The target is a DUF2795 domain-containing protein.

Target sequence: MGVRPPSSGDDDDPESVEFGIAAVDAHLRTADLSFPATKDDVAAELGHERIPYDVHGNDVALGEMLDEVQAREFRSRQQLLNELHQPFEEYRQEHSGGMFQQVRSMLPF

Starting minibinder sequence: SPEERRMRRILRLAIRGVIKALRRFLEDDSLSRWAIKYLGEIVAQEFLKLPDERVKRVAREILEVVRRADEMDIHDVAREIISLLKQLIEVLRQ

The predicted pose of the binder on its target:
């Protein structure tokens, strides 16, 4: 047992879905990006990444969230994540509410 | 029902995602106090919408931790939320 099957449903990534700024943080750890960084630097490196914005895994391009941030430069990872908080929350409220309500109406199984 | 089981699996994945993020914070202070409170609040608010009273109870405990977070050591906040999220996983497996 535990024969080392090279890729047999191997959960190389533990069963998890990070969302919002947590998912952005995860991408920042592997990105070739150093601070201070401009919004253009962040968009060039990570703008195409699909970031889940809710617990259900629905996603949006990070570049779209960055477009909602007024700051043009970030002094730190923490500042970038703090600036992204509201764009992601607003996006989630605009989009997940309908989907979540739809799923919620199914819950009284 | 298959739909309910699939929904519970999806929610467990999201909870594990938050635990993973909080564990990263404990390793190197990667997230601010605001980010930790936000992650806890978002998860709790989503789970308060479910009709399972066991789930709601744990979610309310998370919100209590978030409410008191500014009076706590932020690492203790993260550890408390992780502990409560693990309880949510167990409730969702039942």

Nothing here was measured experimentally; all structures and outcomes are computed predictions.

## Trial 1: L13Y

Binder L13, in helix 1, lies against the target loop residues E15, S16 and V17, and shares a backbone hydrogen bond with V17. Against the target, the L13Y variant is predicted to perform worse than the starting sequence, which remains the working design. The variant has no reliable bound model, but the tyrosine ring may be too bulky where the two backbones meet.

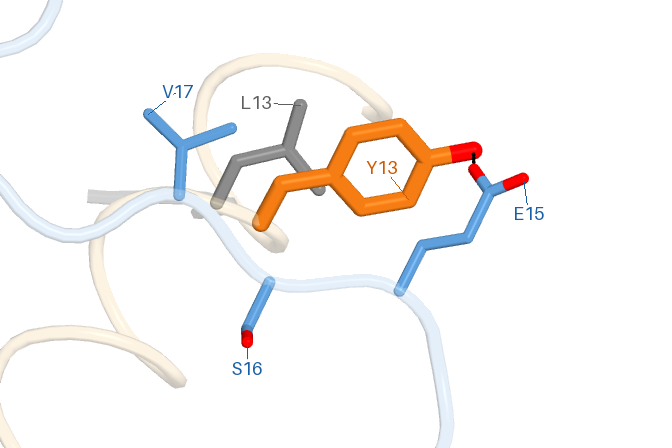
L13Y beside target E15, S16 and V17, with the old side chain in gray, the new one in orange and target residues in blue. Each close-up shows one of several predicted models, with close polar atoms joined by dashes; the text counts only contacts that most of the models share.

## Trial 2: E3D

E3D shortens an acidic side chain near the start of binder helix 1, where E3 makes no lasting contact with the target. The computed outcome is flat for binding, and the mutation is not kept. D3 also stays out of the interface, which probably explains the indifference.

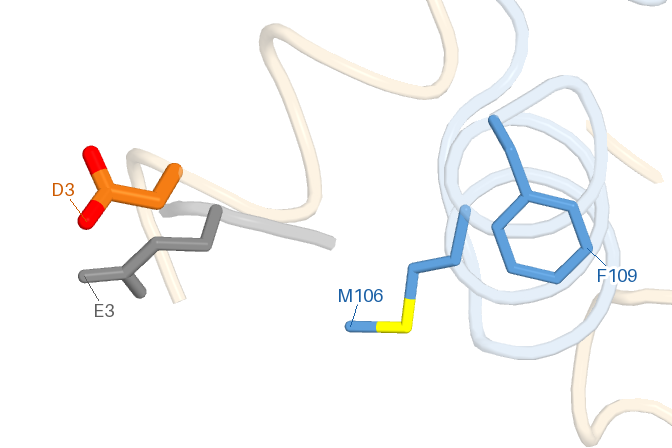
E3D, shown with target M106 and F109.

## Trial 3: R24H

Binder R24, in helix 1, forms salt bridges with target E18 and D25 and a hydrogen bond to the backbone of A22. It also touches target A26 and the like-charged R29. With R24H set against the working design, the predicted advantage goes to the working design by a wide margin. The variant cannot be placed with confidence. Histidine, shorter and mostly neutral, probably cannot engage both acids.

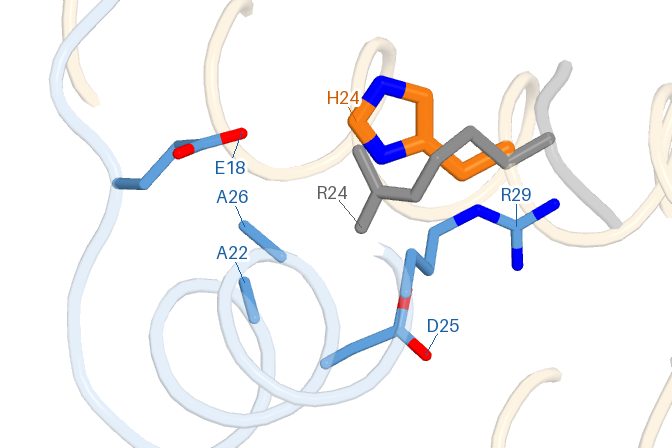
R24H among target E18, A22, D25, A26 and R29.

## Trial 4: A21L

Binder A21, in helix 1, rests against target A22. When it comes to A21L, predicted binding gets much worse, and alanine stays. No dependable pose emerges. Two facing alanines let helices approach closely, so leucine plausibly needs more room than this spot offers.

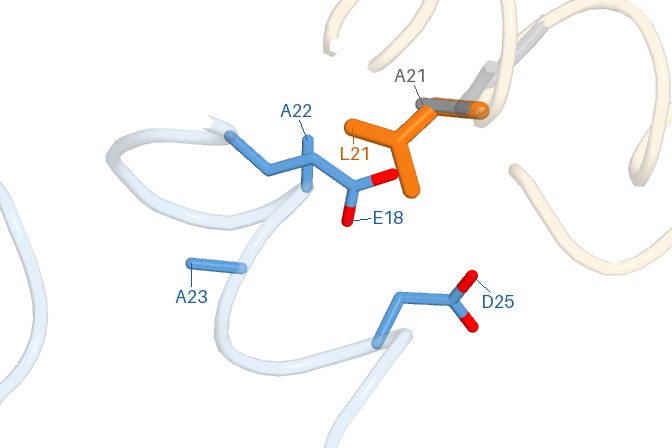
A21L laid onto the earlier design's pose, near target E18, A22, A23 and D25.

## Trial 5: L39H

Binder L39 touches the same target residue, A22, from helix 2. Taken alone, L39H is predicted to bind far more tightly than the working design, and the variant takes its place.

H39 hydrogen-bonds to the backbone of target F19 and A22 and nestles against F19, I21 and A22, while binder S32 loses its hydrogen bond to target N82. The likely benefit is that histidine both fills the space and satisfies backbone polar groups, to which a leucine side chain offers no partner.

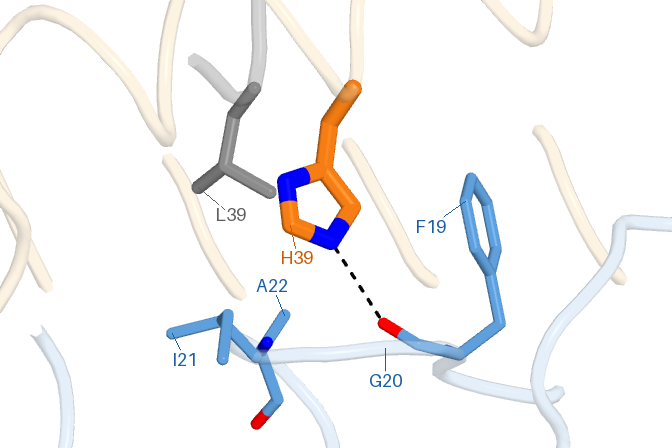
L39H with target F19, G20, I21 and A22.

## Trial 6: R16S, V18F and R24Y

Three mutations arrive together in binder helix 1. R16S changes a residue touching target S16, V18F enlarges one touching target F19, and R24Y replaces the partner of target E18 and D25. Against the target, this variant is predicted to perform far worse than the working design and is dropped. Its contacts are too uncertain to read. Lost salt bridges and crowding at F19 are both plausible, but this trial cannot separate them.

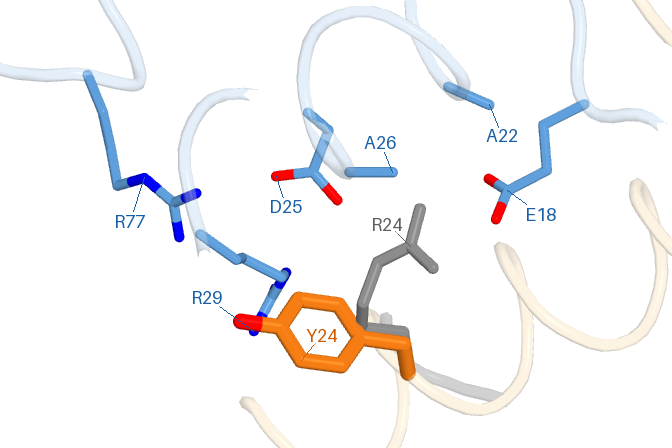
R24Y laid onto the earlier design's pose, with target E18, A22, D25, A26, R29 and R77.

## Trial 7: W34A

In the working design, W34 of helix 2 leans on target H85, and W34A cuts its large ring back to a methyl group. The computed outcome is negative for binding, so the working design is unchanged.

A34 still reaches H85, but binder I10, R24 and L31 lose their contacts with target H56, A26 and D25, respectively. Such scattered losses suggest that the binder sits a little differently.

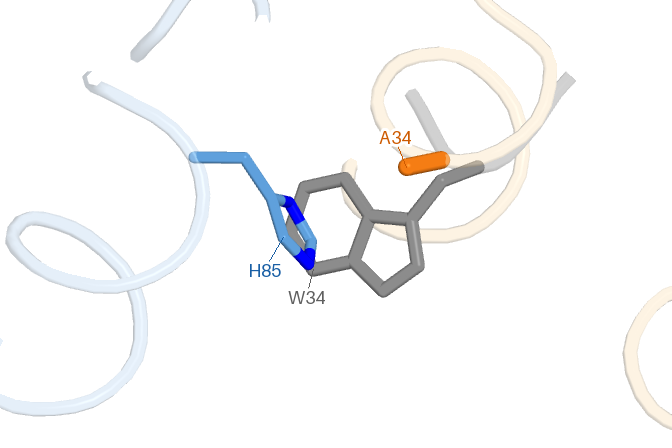
W34A next to target H85.

## Trial 8: W34A, Y38R and F47S

W34A now comes with Y38R and F47S, all in binder helix 2. W34 touches target H85, Y38 hydrogen-bonds to target E89 and R92, and F47 has no persistent partner on the target. In predicted binding, the advantage goes to the variant by a wide margin, and all three mutations are carried forward.

A34 keeps the H85 contact. R38 lies against target H85 and forms a salt bridge with E89, despite the positive R92 nearby. In helix 1, binder I10 shifts from target H56 to V55, A14 meets target F19, and R16 hydrogen-bonds to the backbone of target E15. Binder L31 leaves target D25.

The new salt bridge is an appealing explanation, but neither Y38R nor F47S is tested alone. The firmer lesson is that a mutation that is unfavorable by itself can belong to a favorable combination.

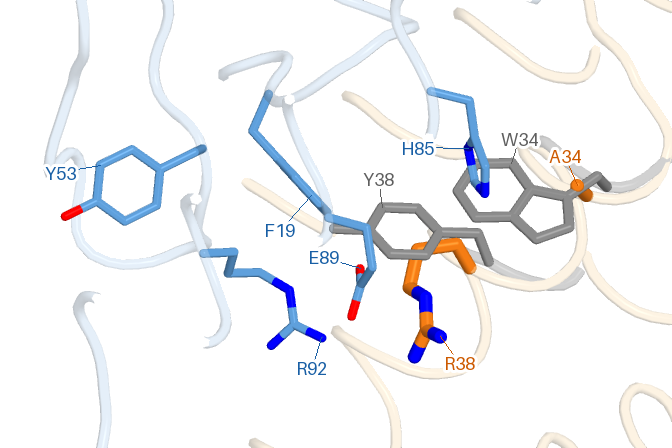
Y38R and W34A with target F19, Y53, H85, E89 and R92.

## Trial 9: M7H

Binder M7, early in helix 1, lies against target H56. With M7H, modelled binding gets much worse, and methionine is retained. There is no trustworthy pose to explain why, though a rigid polar ring may fit poorly where a flexible chain can adapt.

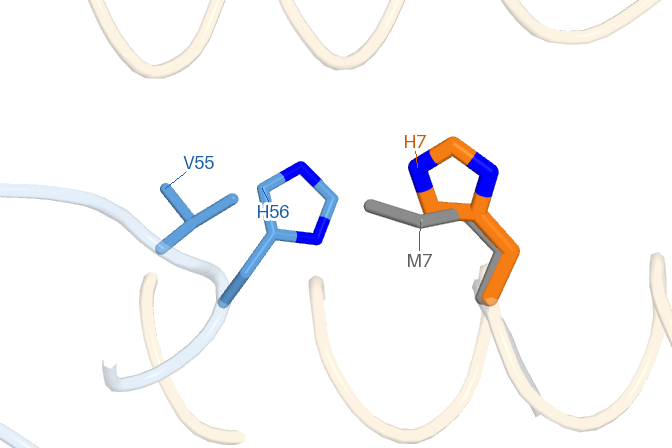
M7H laid onto the earlier design's pose, beside target V55 and H56.

## Trial 10: H39L

H39L restores the original leucine in binder helix 2, replacing the histidine that hydrogen-bonds to the backbone of target F19 and A22. On its own, this reversal is expected to bind far less tightly than the working design, so H39 stays. The variant finds no convincing placement, which supports the idea that those hydrogen bonds still matter after the neighboring changes.

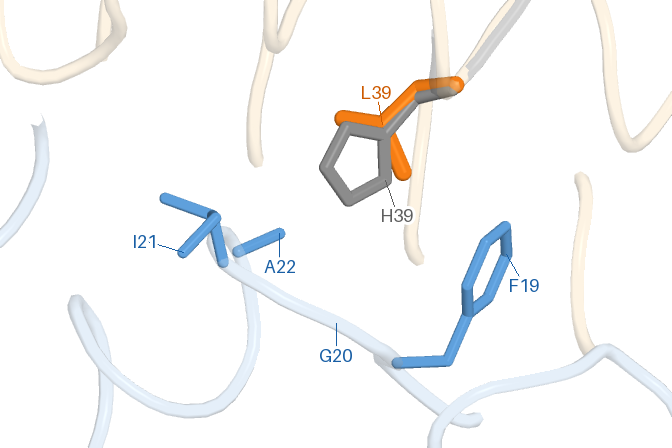
H39L laid onto the earlier design's pose, with target F19, G20, I21 and A22.

## Trial 11: L13V, R38I and E46R

L13V shortens the helix 1 residue beside target E15 and V17. In binder helix 2, R38I replaces the salt-bridge partner of target E89, and E46R reverses the charge of a residue that touches target V55 and hydrogen-bonds to H56. The variant is predicted to perform on par with the working design and is not adopted.

V13 preserves the backbone bond to target V17, I38 touches target H85 and E89, and R46 keeps only target V55. Binder L31 regains target D25. The E89 salt bridge thus seems dispensable in this combination, although gains and losses could be cancelling.

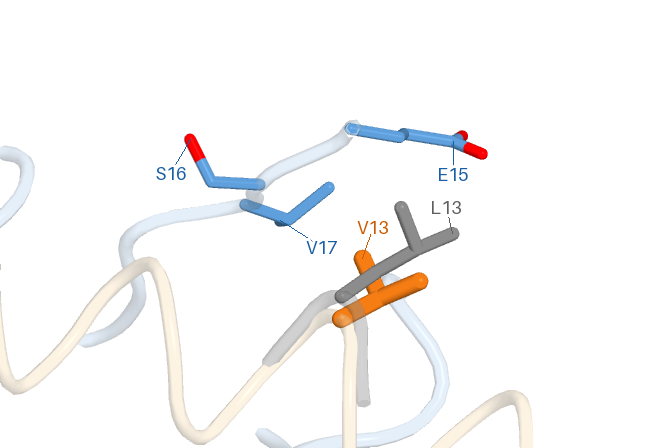
L13V alongside target E15, S16 and V17.

## Trial 12: I15S

I15S puts a small polar residue into binder helix 1, in place of an isoleucine with no stable target contact. The computed outcome is positive for binding, and the variant becomes the working design.

S15 does not engage the target either. Meanwhile, binder R9 loses a salt bridge to target E15, and binder A14 loses touch with target F19. The contacts do not explain this improvement.

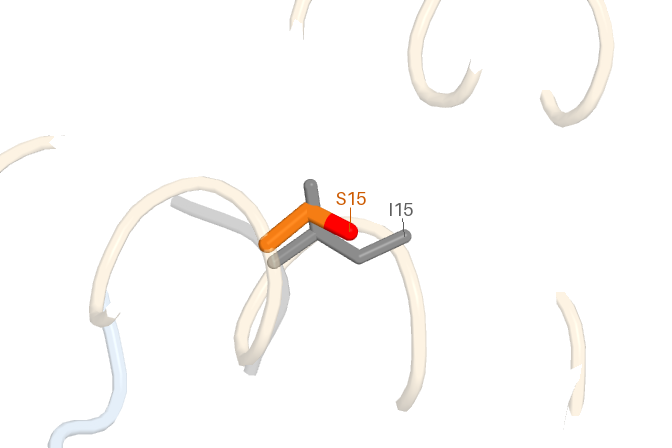
I15S, with no target residue close enough to be drawn.

## Trial 13: H39N

H39N places a smaller polar side chain where binder H39 fits against target F19, I21 and A22 and bonds to the backbone. The predicted advantage lies with the working design, which keeps histidine.

N39 touches only F19 and makes neither hydrogen bond, and binder A21 parts from target A22. Polarity alone is apparently not enough here; the reach and shape of the histidine ring probably count too.

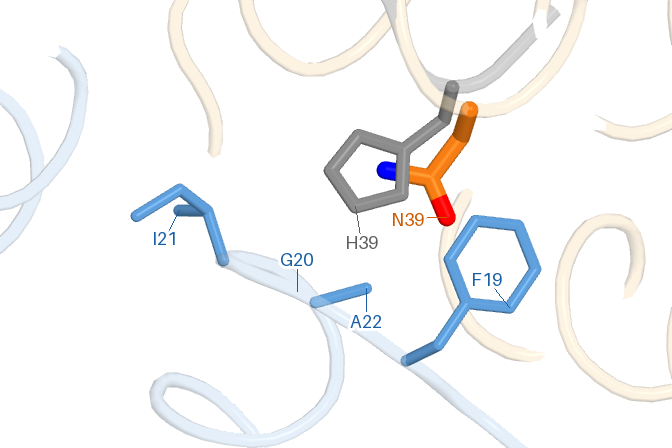
H39N facing target F19, G20, I21 and A22.

## Trial 14: L13A

Binder L13 now touches target P14, E15 and V17, with its backbone bonded to V17. When it comes to L13A, predicted binding stays about where it was, and leucine remains.

A13 gives up P14 but holds the other contacts, including the hydrogen bond. Together with the tyrosine and valine variants, this suggests that the backbone does the main work and the side chain mostly needs to fit.

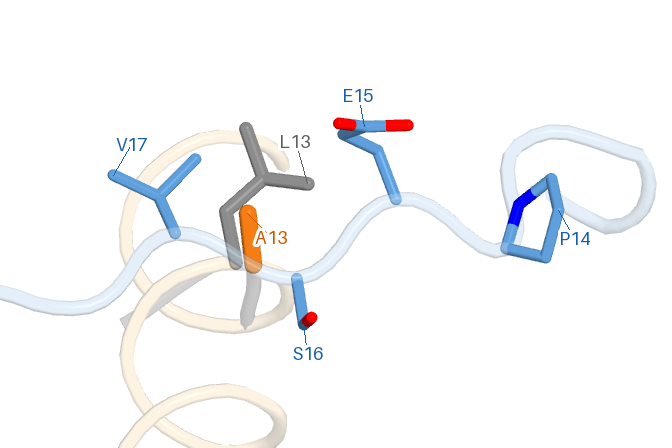
L13A beside target P14, E15, S16 and V17.

## Trial 15: I42K

Binder I42, in helix 2, sits against target F19 and R92. Taken alone, I42K is predicted to bind much less tightly than the working design and is discarded. Its pose is uncertain, but lysine would bring a positive charge close to R92 and remove a branched hydrophobic partner from F19. Either could account for the loss.

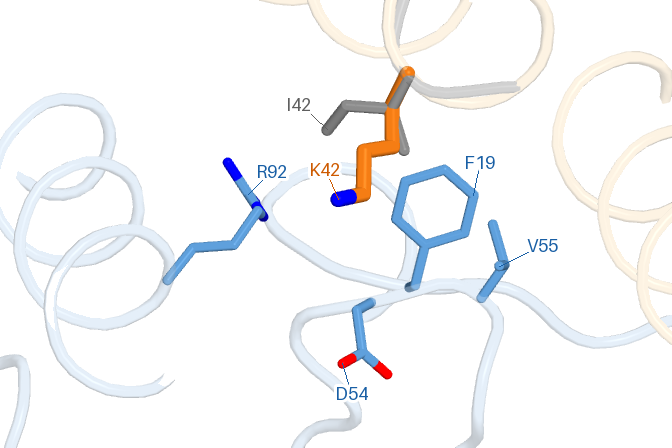
I42K laid onto the earlier design's pose, near target F19, D54, V55 and R92.

## Trial 16: M7S

M7S shrinks the binder residue that rests on target H56. Against the target, the variant performs on par with the working design in the prediction, and it is not kept. S7 makes no regular target contact, so the methionine's packing appears optional. The penalty for M7H therefore probably comes from introducing histidine rather than from losing methionine.

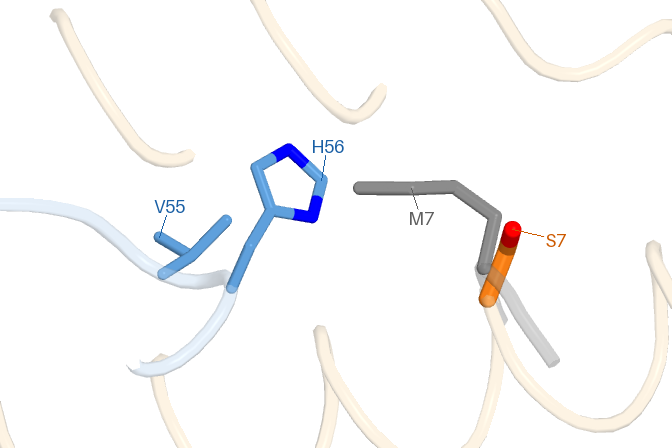
M7S with target V55 and H56.

## Trial 17: V18R

V18R puts a long, charged side chain into binder helix 1, where valine meets the ring of target F19. The computed outcome is strongly negative for binding, and valine stays. No credible complex is obtained. Binder V18, I42 and V43 form a hydrophobic surface for F19, and arginine probably disrupts it through both size and charge.

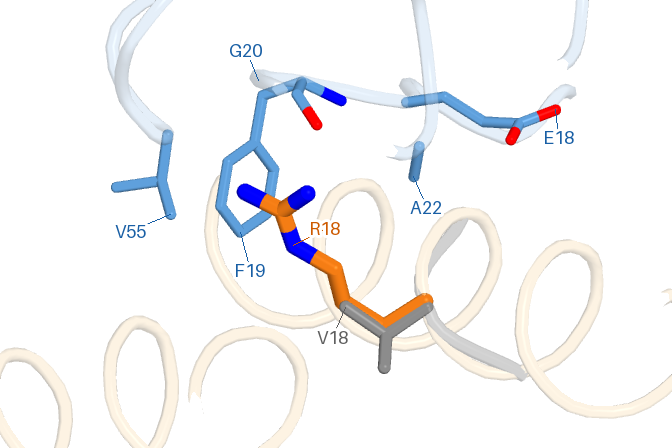
V18R laid onto the earlier design's pose, with target E18, F19, G20, A22 and V55.

## Trial 18: R24Y

R24Y, part of the combination in trial 6, now appears alone, replacing the binder arginine that pairs with target E18 and D25. The predicted advantage goes heavily to the working design, which keeps R24. The variant has no well-defined pose. As with histidine, the likely problem is that a neutral ring cannot reproduce arginine's salt bridges.

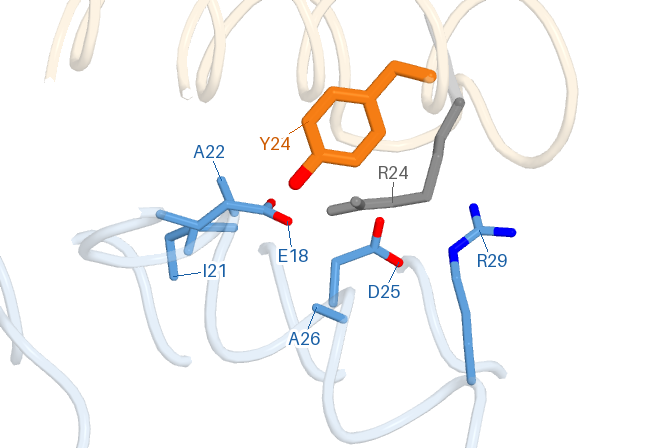
R24Y laid onto the earlier design's pose, among target E18, I21, A22, D25, A26 and R29.

## The final design

The best design overall is the one from trial 12. It carries I15S, W34A, Y38R, H39 in place of leucine, and F47S, and it is predicted to bind far better than the start, with a confidently modelled interface.

Final sequence: SPEERRMRRILRLASRGVIKALRRFLEDDSLSRAAIKRHGEIVAQESLKLPDERVKRVAREILEVVRRADEMDIHDVAREIISLLKQLIEVLRQ

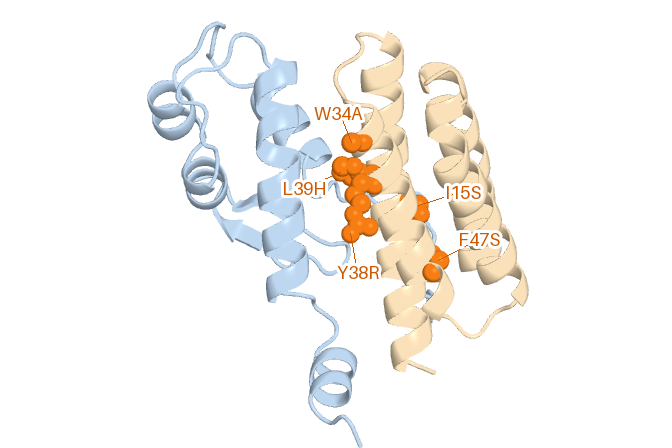
The final complex, with the target in pale blue, the binder in pale orange and the side chains that differ from the start as orange spheres.

## What this target wants from a binder

The predictions favor a binder that closely complements the target stretch from E18 to D25. At binder position 39 they prefer histidine, which bonds to the backbone of target F19 and A22, over leucine or asparagine. At position 24 they strongly prefer arginine, paired with target E18 and D25, over histidine or tyrosine.

Around these polar anchors, they favor compact hydrophobic residues: binder V18 and I42 against target F19, and the small A21 against target A22. Long positive side chains at 18 or 42, and added bulk at 21, are changes to avoid.

The edges are more forgiving. Binder position 13 accepts smaller residues that keep the backbone bond to target V17, and position 7 accepts serine, but tyrosine at 13 and histidine at 7 are disfavored. Binder A34 and R38, facing target H85 and E89, are favored as a set with S47, and S15 helps for reasons the contacts do not reveal. Above all, the predictions favor keeping binder H39 and R24, with a snug hydrophobic surface for target F19.